# Nanobody design against a Pseudoduganella DUF1311 protein

The target was a DUF1311 domain-containing protein from Pseudoduganella.

Target sequence: MRMNAVSILLCTFHLSGLCSSAHLPRDVSAYVENAEACEHFGGEYDSELPFDQKREIENGIRKYCSAANRQLSMLRKKYRRDPAMLAVINRHANEAVTDYR

Starting nanobody, numbered sequentially rather than by an antibody scheme: QVQLQESGGGLVQAGGSLRLSCAASGNNYFINNMGWYRQAPGKERELVASITRRGSTNYADSVKGRFTISRDNAKNTVYLQMNSLKPEDTAVYYCAAEGLDLSLPPSVPSGISLYWGQGTQVTVSS

The two are predicted to dock like this:
């Protein structure tokens, strides 16, 4: 039975949740949400914005980036022998989360 | 505080190349824009190149086409590839970064501060 392009699209649409992150452990998915929020607020920051807007963006950065940063160190330790999970963790550790020194 | 450590400076002949690196360190900081400035003796410090977290770059006219700025956000490190160096490029090169301390409450003014490295000497001989 040959699937047409419309059937493939509907199947992809119907399964989108399963194709994205349906099987991540809770601690990893919570980190990913915080890291993505961190990236969102970090990308919005512009030093030329009005004061109130800058404050709100800085507050988002503080909330989500600090949470993701704490989670990152714990998750790297917990999953250090799980290459697939480390790949997910490290994919989200980029621009929006500052590592410790 | 954010600490910035430059490396890669030195003595090079005209037409040569150098690659500068600058690593930011510190606990609980968000690092926004990063860049390189330079200061020759008796002159004011001037912007050489800057780069945003998303990779947008800006260059001084005097270095366009010869210098390339890049960054590795996972390492909070910025690089300056300097090609076709001229004696006029001789200066102390300073790394700069915008940092927000994630452990402190917001302030009035903005909590993002500009941090400077100690500088690295680049000398281009003719």
């Amino acid at each position: 039975m040959r699937m047409n392009a419309v059937s493939i699209l509907l199947c992809t649409f119907h399964l989108s949740g399963l194709c994205s992150s349906a099987h991540l452990p809770r601690d990893v998915s919570a980190y990913v949400e915080n890291a993505e929020a961190c990236e969102h607020f970090g990308g919005e920051y512009d030093s030329e914005l009005p004061f109130d807007q800058k404050r709100e963006i800085e507050n988002g950065i503080r909330k989500y980036c600090s949470a993701a940063n704490r989670q990152l160190s714990m998750l790297r330790k917990k999953y250090r022998r799980d290459p697939a999970m480390l790949a997910v963790i490290n994919r989200h550790a980029n621009e929006a989360v500052t590592d410790y020194r | 505080q954010v600490q910035l450590q430059e490396s890669g400076g030195g003595l090079v002949q005209a037409g040569g190349s150098l690659r500068l690196s600058c690593a930011a360190s510190g606990n609980n900081y968000f690092i926004n824009n990063m860049g390189w400035y330079r200061q020759a003796p008796g002159k004011e410090r001037e912007l050489v190149a800057s780069i945003t977290r998303r990779g947008s770059t800006n260059y001084a006219d005097s270095v366009k086409g010869r210098f390339t700025i890049s960054r590795d956000n996972a390492k909070n490190t910025v690089y300056l590839q300097m090609n076709s160096l001229k004696p006029e490029d001789t200066a102390v090169y300073y790394c700069a970064a915008e940092g927000l301390d994630l452990s402190l409450p917001p302030s009035v003014p903005s909590g993002i501060s500009l941090y400077w490295g100690q500088g690295t000497q680049v000398t281009v001989s003719s």

Every structure and binding outcome here was computed, and no affinity measurement backs these predictions.

## Positions across the binder's three CDRs

The first candidate made two edits to the binder, Arg53Asn in CDR2 and Ser107Leu in CDR3. The predicted outcome was a decline in binding. Neither it nor the starting design could be placed reliably on the target, so no contact explained the difference. The start remained the current lead.

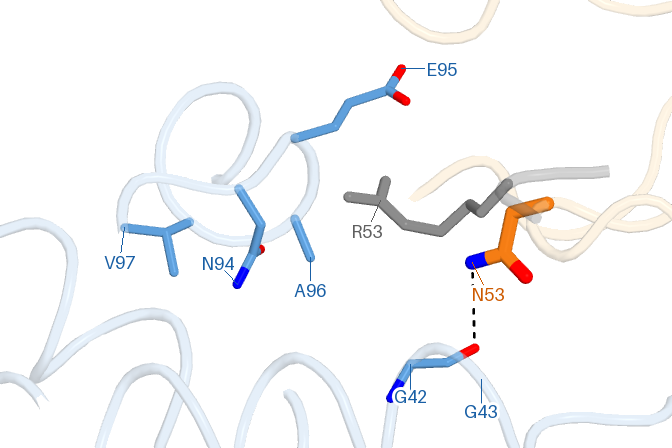
Arg53Asn with target Gly42, Gly43 and Asn94 to Val97, showing the old side chain in gray, the new one in orange and target residues in blue. These views use one predicted model apiece and draw its polar contacts as dashes; only those that persist from model to model count as bonds in the text.

I'd call Phe30Ser in CDR1 with Ser110Asn in CDR3 a predicted loser for binding. The pair removed an aromatic ring and enlarged a polar side chain, and the binder's placement stayed uncertain.

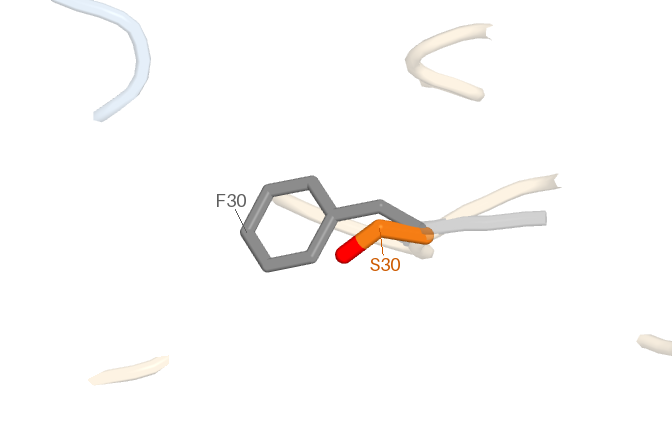
Phe30Ser, with the old binder overlaid on the new pose and no target residue near enough to draw.

With Tyr29Leu, Arg54Tyr and Ser110Gly, one edit in each CDR, predicted affinity probably sank below the current lead's. Again there was no trustworthy binding mode to interpret.

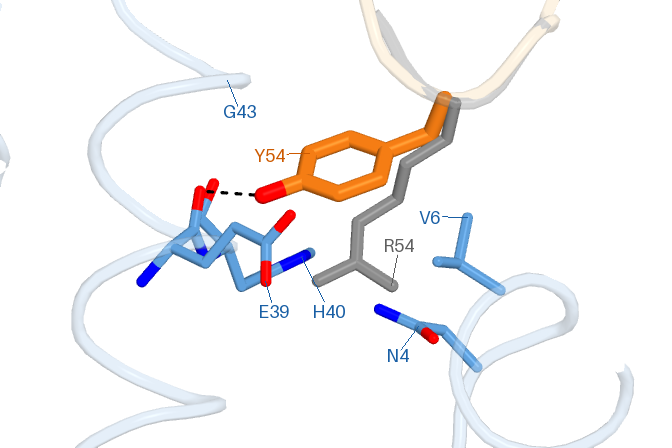
Arg54Tyr with target Glu39, His40 and Gly43, the old binder overlaid on the new pose.

For Tyr29Trp in CDR1 and Leu102Pro in CDR3, the computed outcome against the current lead was a loss. A larger ring and a more constrained backbone left the interface undefined.

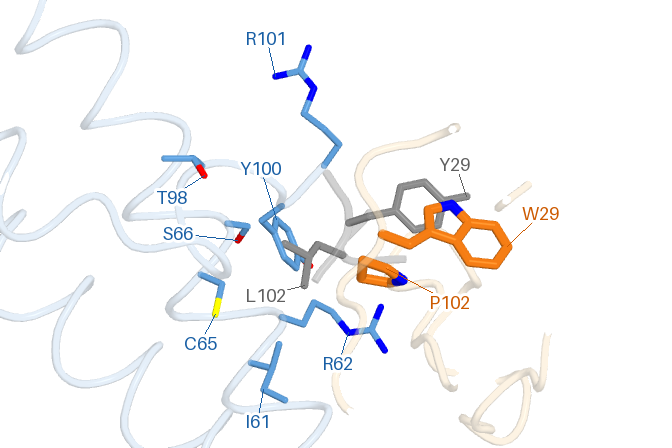
Leu102Pro and Tyr29Trp with target residues including Arg62, Cys65 and Tyr100.

Once Gly111Arg was introduced in CDR3, the nanobody became a weaker binder in the prediction. Arginine adds bulk and restricts a backbone that glycine leaves flexible, but without a dependable pose the cause was unclear.

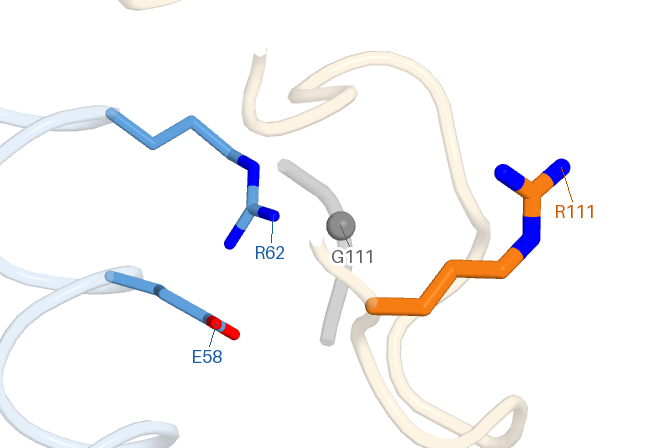
Gly111Arg with target Glu58 and Arg62.

The next edit was Tyr29Lys in CDR1, and the modelled result was a decline. A positive charge here did not settle the binder on the target.

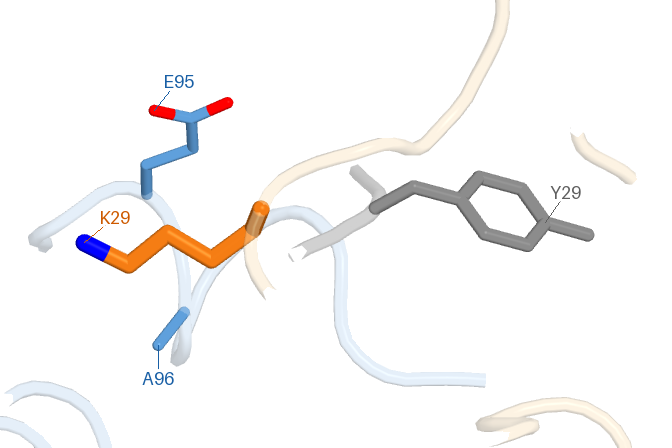
Tyr29Lys with target Glu95 and Ala96, the old binder overlaid on the new pose.

I'd call Tyr29Glu a predicted loser as well. Neither charge at this position gave a credible complex, so contacts could not say why tyrosine fared better. None of the edits up to this point was kept.

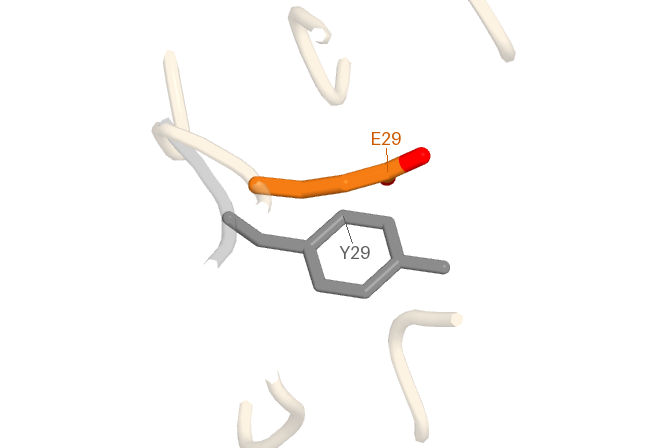
Tyr29Glu, with the old binder overlaid on the new pose and no target residue near enough to draw.

With Asn32Leu in CDR1 and Val108Asp and Ser110Thr in CDR3, predicted affinity probably rose far above the current lead's. The binder now had a well-defined pose. Leu32 rested against target Tyr45, Asp108 formed a salt bridge with target Arg55, and Thr110 hydrogen-bonded to target Glu58. Each pairing made chemical sense: a nonpolar chain on a ring, an acid facing a base, and a hydroxyl donating to a carboxylate. No edit could be credited alone, and all three were carried forward in the new lead.

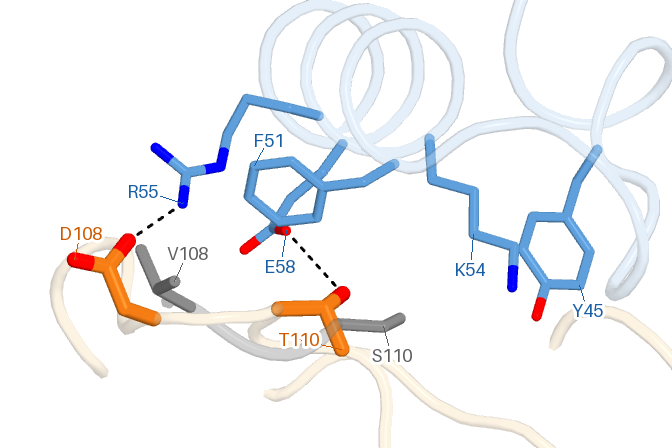
Ser110Thr and Val108Asp with target residues including Phe51, Arg55 and Glu58.

## CDR3 along the target's Arg62 helix and Tyr45 loop

For Leu100Tyr, Pro105Val and Ile112Leu, the predicted outcome against the current lead was a large loss. Binder Leu100 had nestled against target Glu58, Ile61 and Arg62, Pro105 had grazed Arg62, and Ile112 had leaned on Tyr45. After the edits no reliable pose remained. Reshaping two nonpolar contacts at once may have spoiled the fit, though the edits could not be separated. They were dropped.

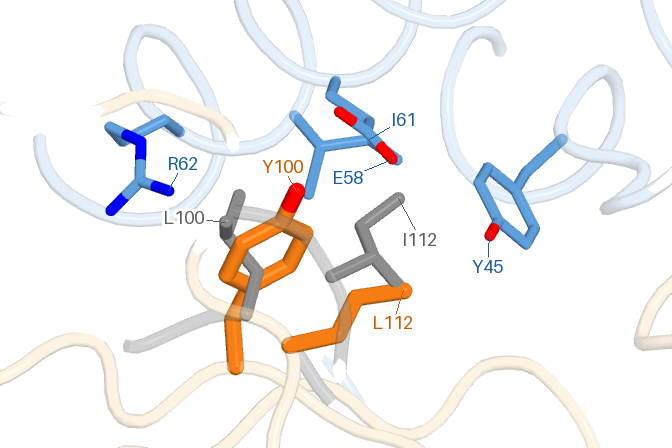
Leu100Tyr and Ile112Leu with target Tyr45, Glu58, Ile61 and Arg62.

Once Pro106Trp, Ser107Gly and Pro109Leu were introduced, the binder was predicted to be weaker. Trp106 lay against target Arg62 as proline had, while Gly107 kept a faint contact with Arg55 but lost the one with Glu58. Pro109 had sat against target Phe51 and made a backbone hydrogen bond to Arg55, whereas Leu109 only brushed Phe51 and Glu58. The binder's Asp108 salt bridge also disappeared. Removing two prolines and adding a glycine plausibly loosened the loop, and the lead stood.

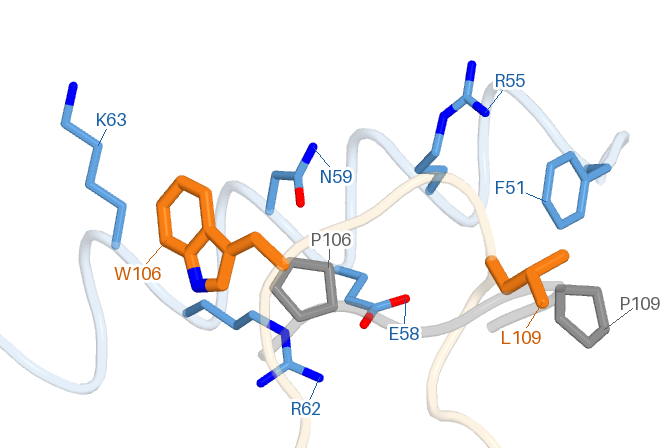
Pro106Trp and Pro109Leu with target residues including Phe51, Arg55, Glu58 and Arg62.

Leu102Phe and Leu104Pro came next, and the computed outcome was a decline. Where Leu102 had skimmed target Arg62, Phe102 pressed against Arg62, Cys65 and Ser66, and binder Ile112 gained contact with target Glu58. However, Pro104 lost the backbone hydrogen bond that Leu104 had made to Arg62. The binder also lost Pro106's contact with Arg62, Pro109's with Phe51 and the Asp108 salt bridge. The added packing apparently did not pay for disturbing the loop, and neither edit was kept.

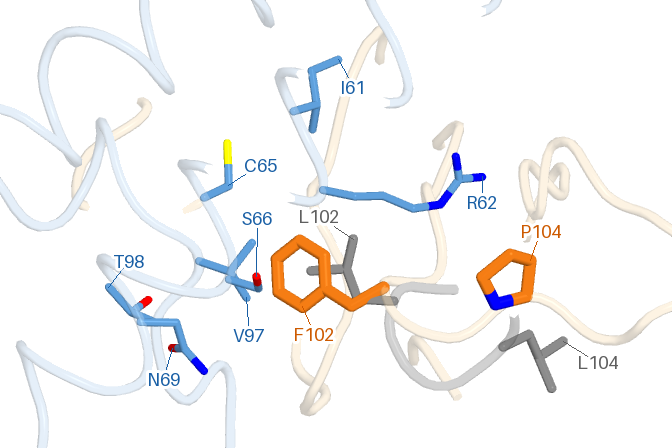
Leu102Phe and Leu104Pro with target residues including Arg62, Cys65 and Ser66.

I'd call Glu98Thr a predicted winner for binding. Binder Glu98 had both rested on target Tyr45 and hydrogen-bonded to it, and threonine kept only the packing. The gains appeared in CDR1: Phe30 reached target Glu95, Ile31 made a backbone hydrogen bond to Glu95, and Leu32 met Gly42. A shorter side chain at 98 may have let that loop seat more closely. This candidate became the current lead.

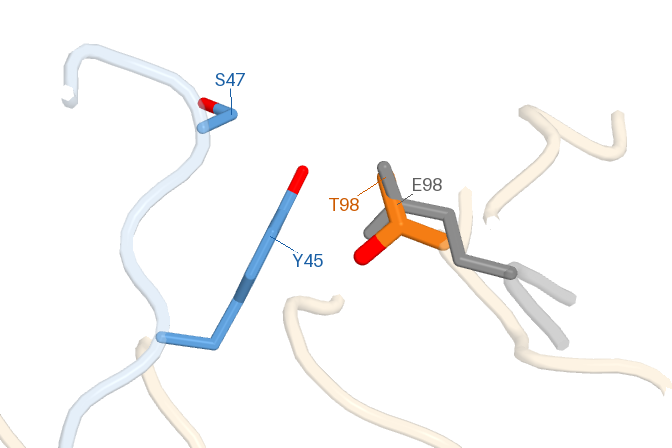
Glu98Thr with target Tyr45 and Ser47.

## CDR1, CDR2 and the surface around target Gly42 and Tyr45

With Ile31Arg, predicted affinity probably sank far below the current lead's. Binder Ile31 had engaged target Glu95 through its backbone, and an arginine might seem a natural partner for that acid. Instead the pose became unreliable. Isoleucine may help shape CDR1, although its contacts did not establish this. It was retained.

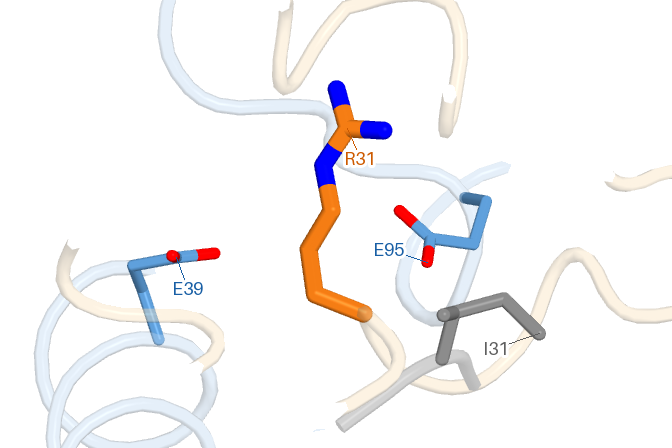
Ile31Arg with target Glu39 and Glu95, the variant overlaid on the earlier design's pose.

For Leu32Ser and Arg54Lys, the modelled outcome relative to the current lead was a large loss. Binder Leu32 had covered target Gly42 and Tyr45, while Arg54 had lain against Gly43 and formed a salt bridge with Glu44. The variant had no dependable placement. Serine gives up most of leucine's nonpolar surface, and lysine keeps the charge without arginine's flat guanidinium group. Either could have mattered, and both were discarded.

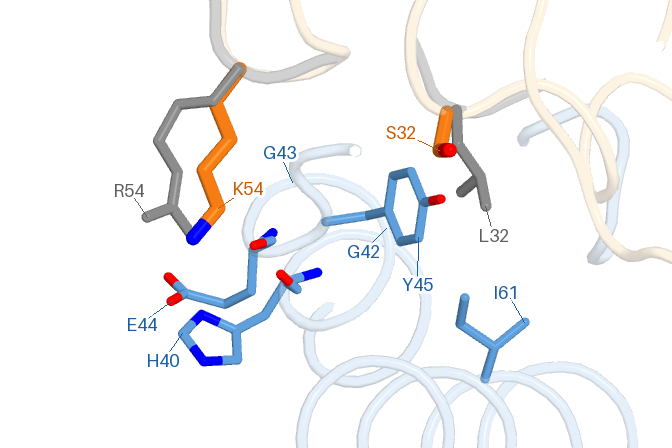
Arg54Lys and Leu32Ser with target residues including Gly42, Gly43, Glu44 and Tyr45, the variant overlaid on the earlier design's pose.

Once Ile112Thr was introduced in CDR3, the nanobody became a much weaker binder in the prediction. Ile112 had leaned on target Tyr45, but Thr112 touched Glu58 instead. The three CDR1 contacts gained with Glu98Thr vanished. New ones formed, from binder Phe30 to target Asp99, Asn33 to the Ser47 backbone and Thr52 to Asp46, but evidently did not compensate. Isoleucine's fit against Tyr45 seemed to support distant parts of the interface, and it stayed.

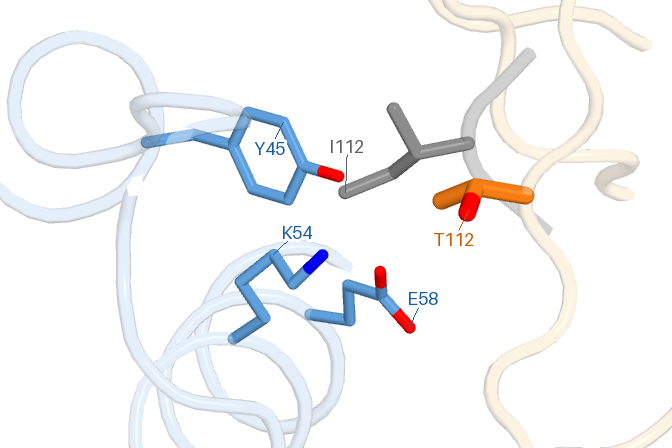
Ile112Thr with target Tyr45, Lys54 and Glu58.

The next edit was Phe30Leu in CDR1, and the predicted outcome was a steep decline. Binder Phe30 had spanned target Gly42, Ile61, Glu95 and Ala96, while leucine reached only Ala96. The pose shifted, costing the binder Ile31's bond to Glu95, Leu32's contact with Gly42 and Arg53's with Glu39. Nonpolar character alone appeared insufficient at a site that suited a broad, flat ring. Phe30 was kept.

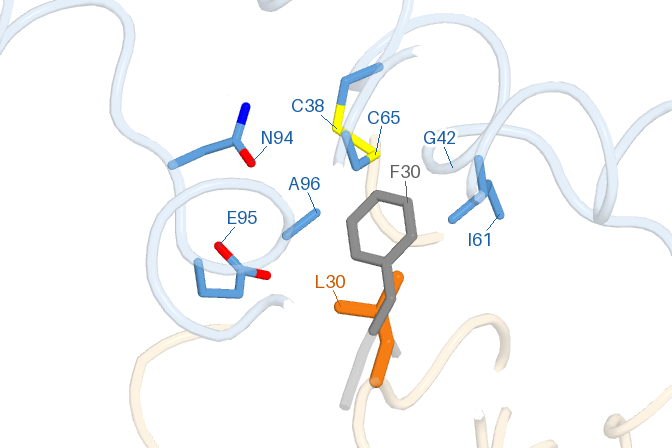
Phe30Leu with target residues including Gly42, Ile61, Glu95 and Ala96.

## The ends of CDR3 and the contacts near target Ala96

I'd call Thr98Asp with Leu114Arg, both in CDR3, a predicted winner. Asp98 stayed against target Tyr45, and Arg114 grazed Ser47 where leucine had made no consistent contact. Elsewhere, binder Asn28 gained a hydrogen bond to the backbone of target Asp99, Leu32 reached Ile61 and Thr52 met Asp46, while Thr110 lost contact with Phe51. The return of an acid at 98 suggested that glutamate's drawback had been length more than charge, though Arg114 confounded that reading. Both edits entered the current lead.

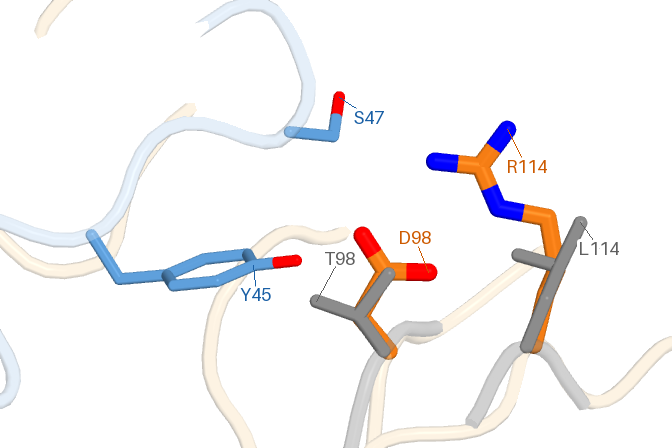
Thr98Asp and Leu114Arg with target Tyr45 and Ser47.

With Phe30Tyr, Ile31Thr and Leu102Phe, predicted affinity probably fell far below the current lead's. Tyr30 hydrogen-bonded to target Glu39 and still touched Asn94 and Ala96, but gave up phenylalanine's contacts with Gly42, Ile61 and Glu95. Thr31 lost the backbone bond to Glu95. Phe102 lay against target Ala96 and Tyr100, as Leu102 by then did. The pose moved, and the binder lost Asn28's bond to Asp99, Arg53's contact with Glu39 and Leu100's with Glu58. The contacts pointed toward the CDR1 edits without isolating either, and all three were dropped.

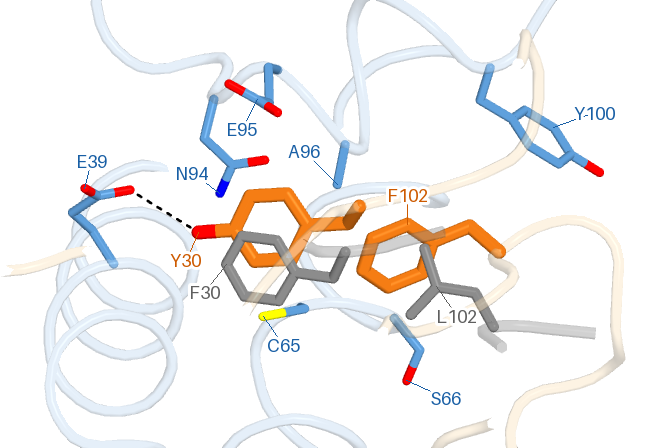
Phe30Tyr and Leu102Phe with target residues including Glu39, Asn94, Ala96 and Tyr100.

For Ile112Leu alone, the computed outcome against the current lead was a large loss. Leucine still rested on target Tyr45, and the only contact lost was binder Asn28's bond to the Asp99 backbone, which hardly explained so big a drop. Since threonine had also fared badly, the position may need both isoleucine's nonpolar bulk and its branching next to the backbone. Ile112 was retained.

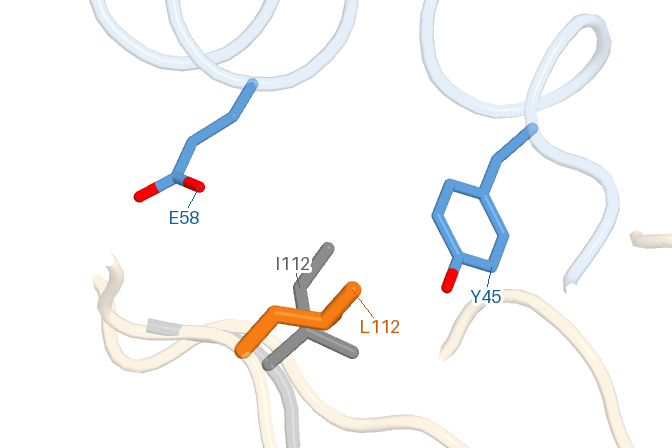
Ile112Leu with target Tyr45 and Glu58.

## The interface as a whole

The best design was the lead established by Thr98Asp and Leu114Arg. It differed from the start by Asn32Leu, Glu98Asp, Val108Asp, Ser110Thr and Leu114Arg, and was predicted to bind far better, with a confidently modelled interface.

Final sequence: QVQLQESGGGLVQAGGSLRLSCAASGNNYFILNMGWYRQAPGKERELVASITRRGSTNYADSVKGRFTISRDNAKNTVYLQMNSLKPEDTAVYYCAADGLDLSLPPSDPTGISRYWGQGTQVTVSS

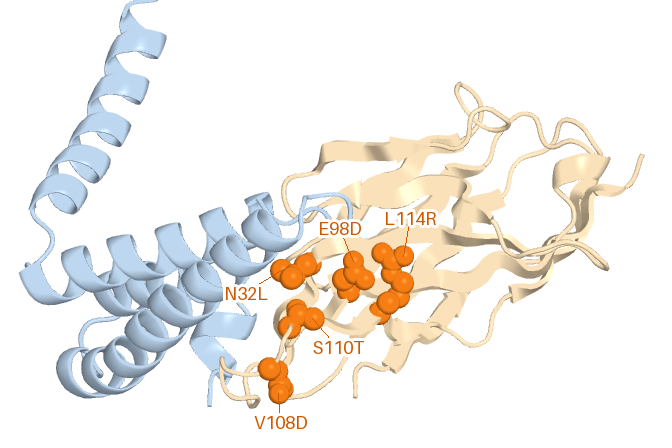
The final complex, with the target in pale blue, the binder in pale orange and side chains that differ from the start as orange spheres.

The predictions favored a closely fitted nonpolar core. Binder Phe30 covered target Gly42, Ile61 and Asn94 to Ala96, and Leu32 joined Gly42, Tyr45 and Ile61. Ile112, Asn33 and a short side chain at 98, threonine or aspartate, also met target Tyr45. Binder Leu100 lay against target Glu58 and Ile61, and Leu102 against Ala96 and Tyr100. Single edits gave the firmest support to Phe30, Ile31 and Ile112.

Around that core, the favored design answered the target's acids with positive or hydrogen-bonding groups. Binder Arg53 formed salt bridges with target Glu39 and Glu95, and Arg54 rested on Gly43 and Glu44. Framework Asn76 and the Ile31 backbone bonded to Glu95, Thr110 and the Gly111 backbone to Glu58, and Asn28 to the Asp99 backbone. Target Arg62 was held by backbone bonds from binder Asp101 and Leu104, with Pro106 alongside. The Asp108 salt bridge to target Arg55 was not among the final contacts, so its importance remained uncertain.

The predictions argued against replacing Phe30 or Ile112, even conservatively, and against arginine at 31. With less certainty, because the edits came in groups, they also disfavored serine at 32 and moving prolines into or out of CDR3. A new local contact was generally a poor trade when it displaced the contacts around it.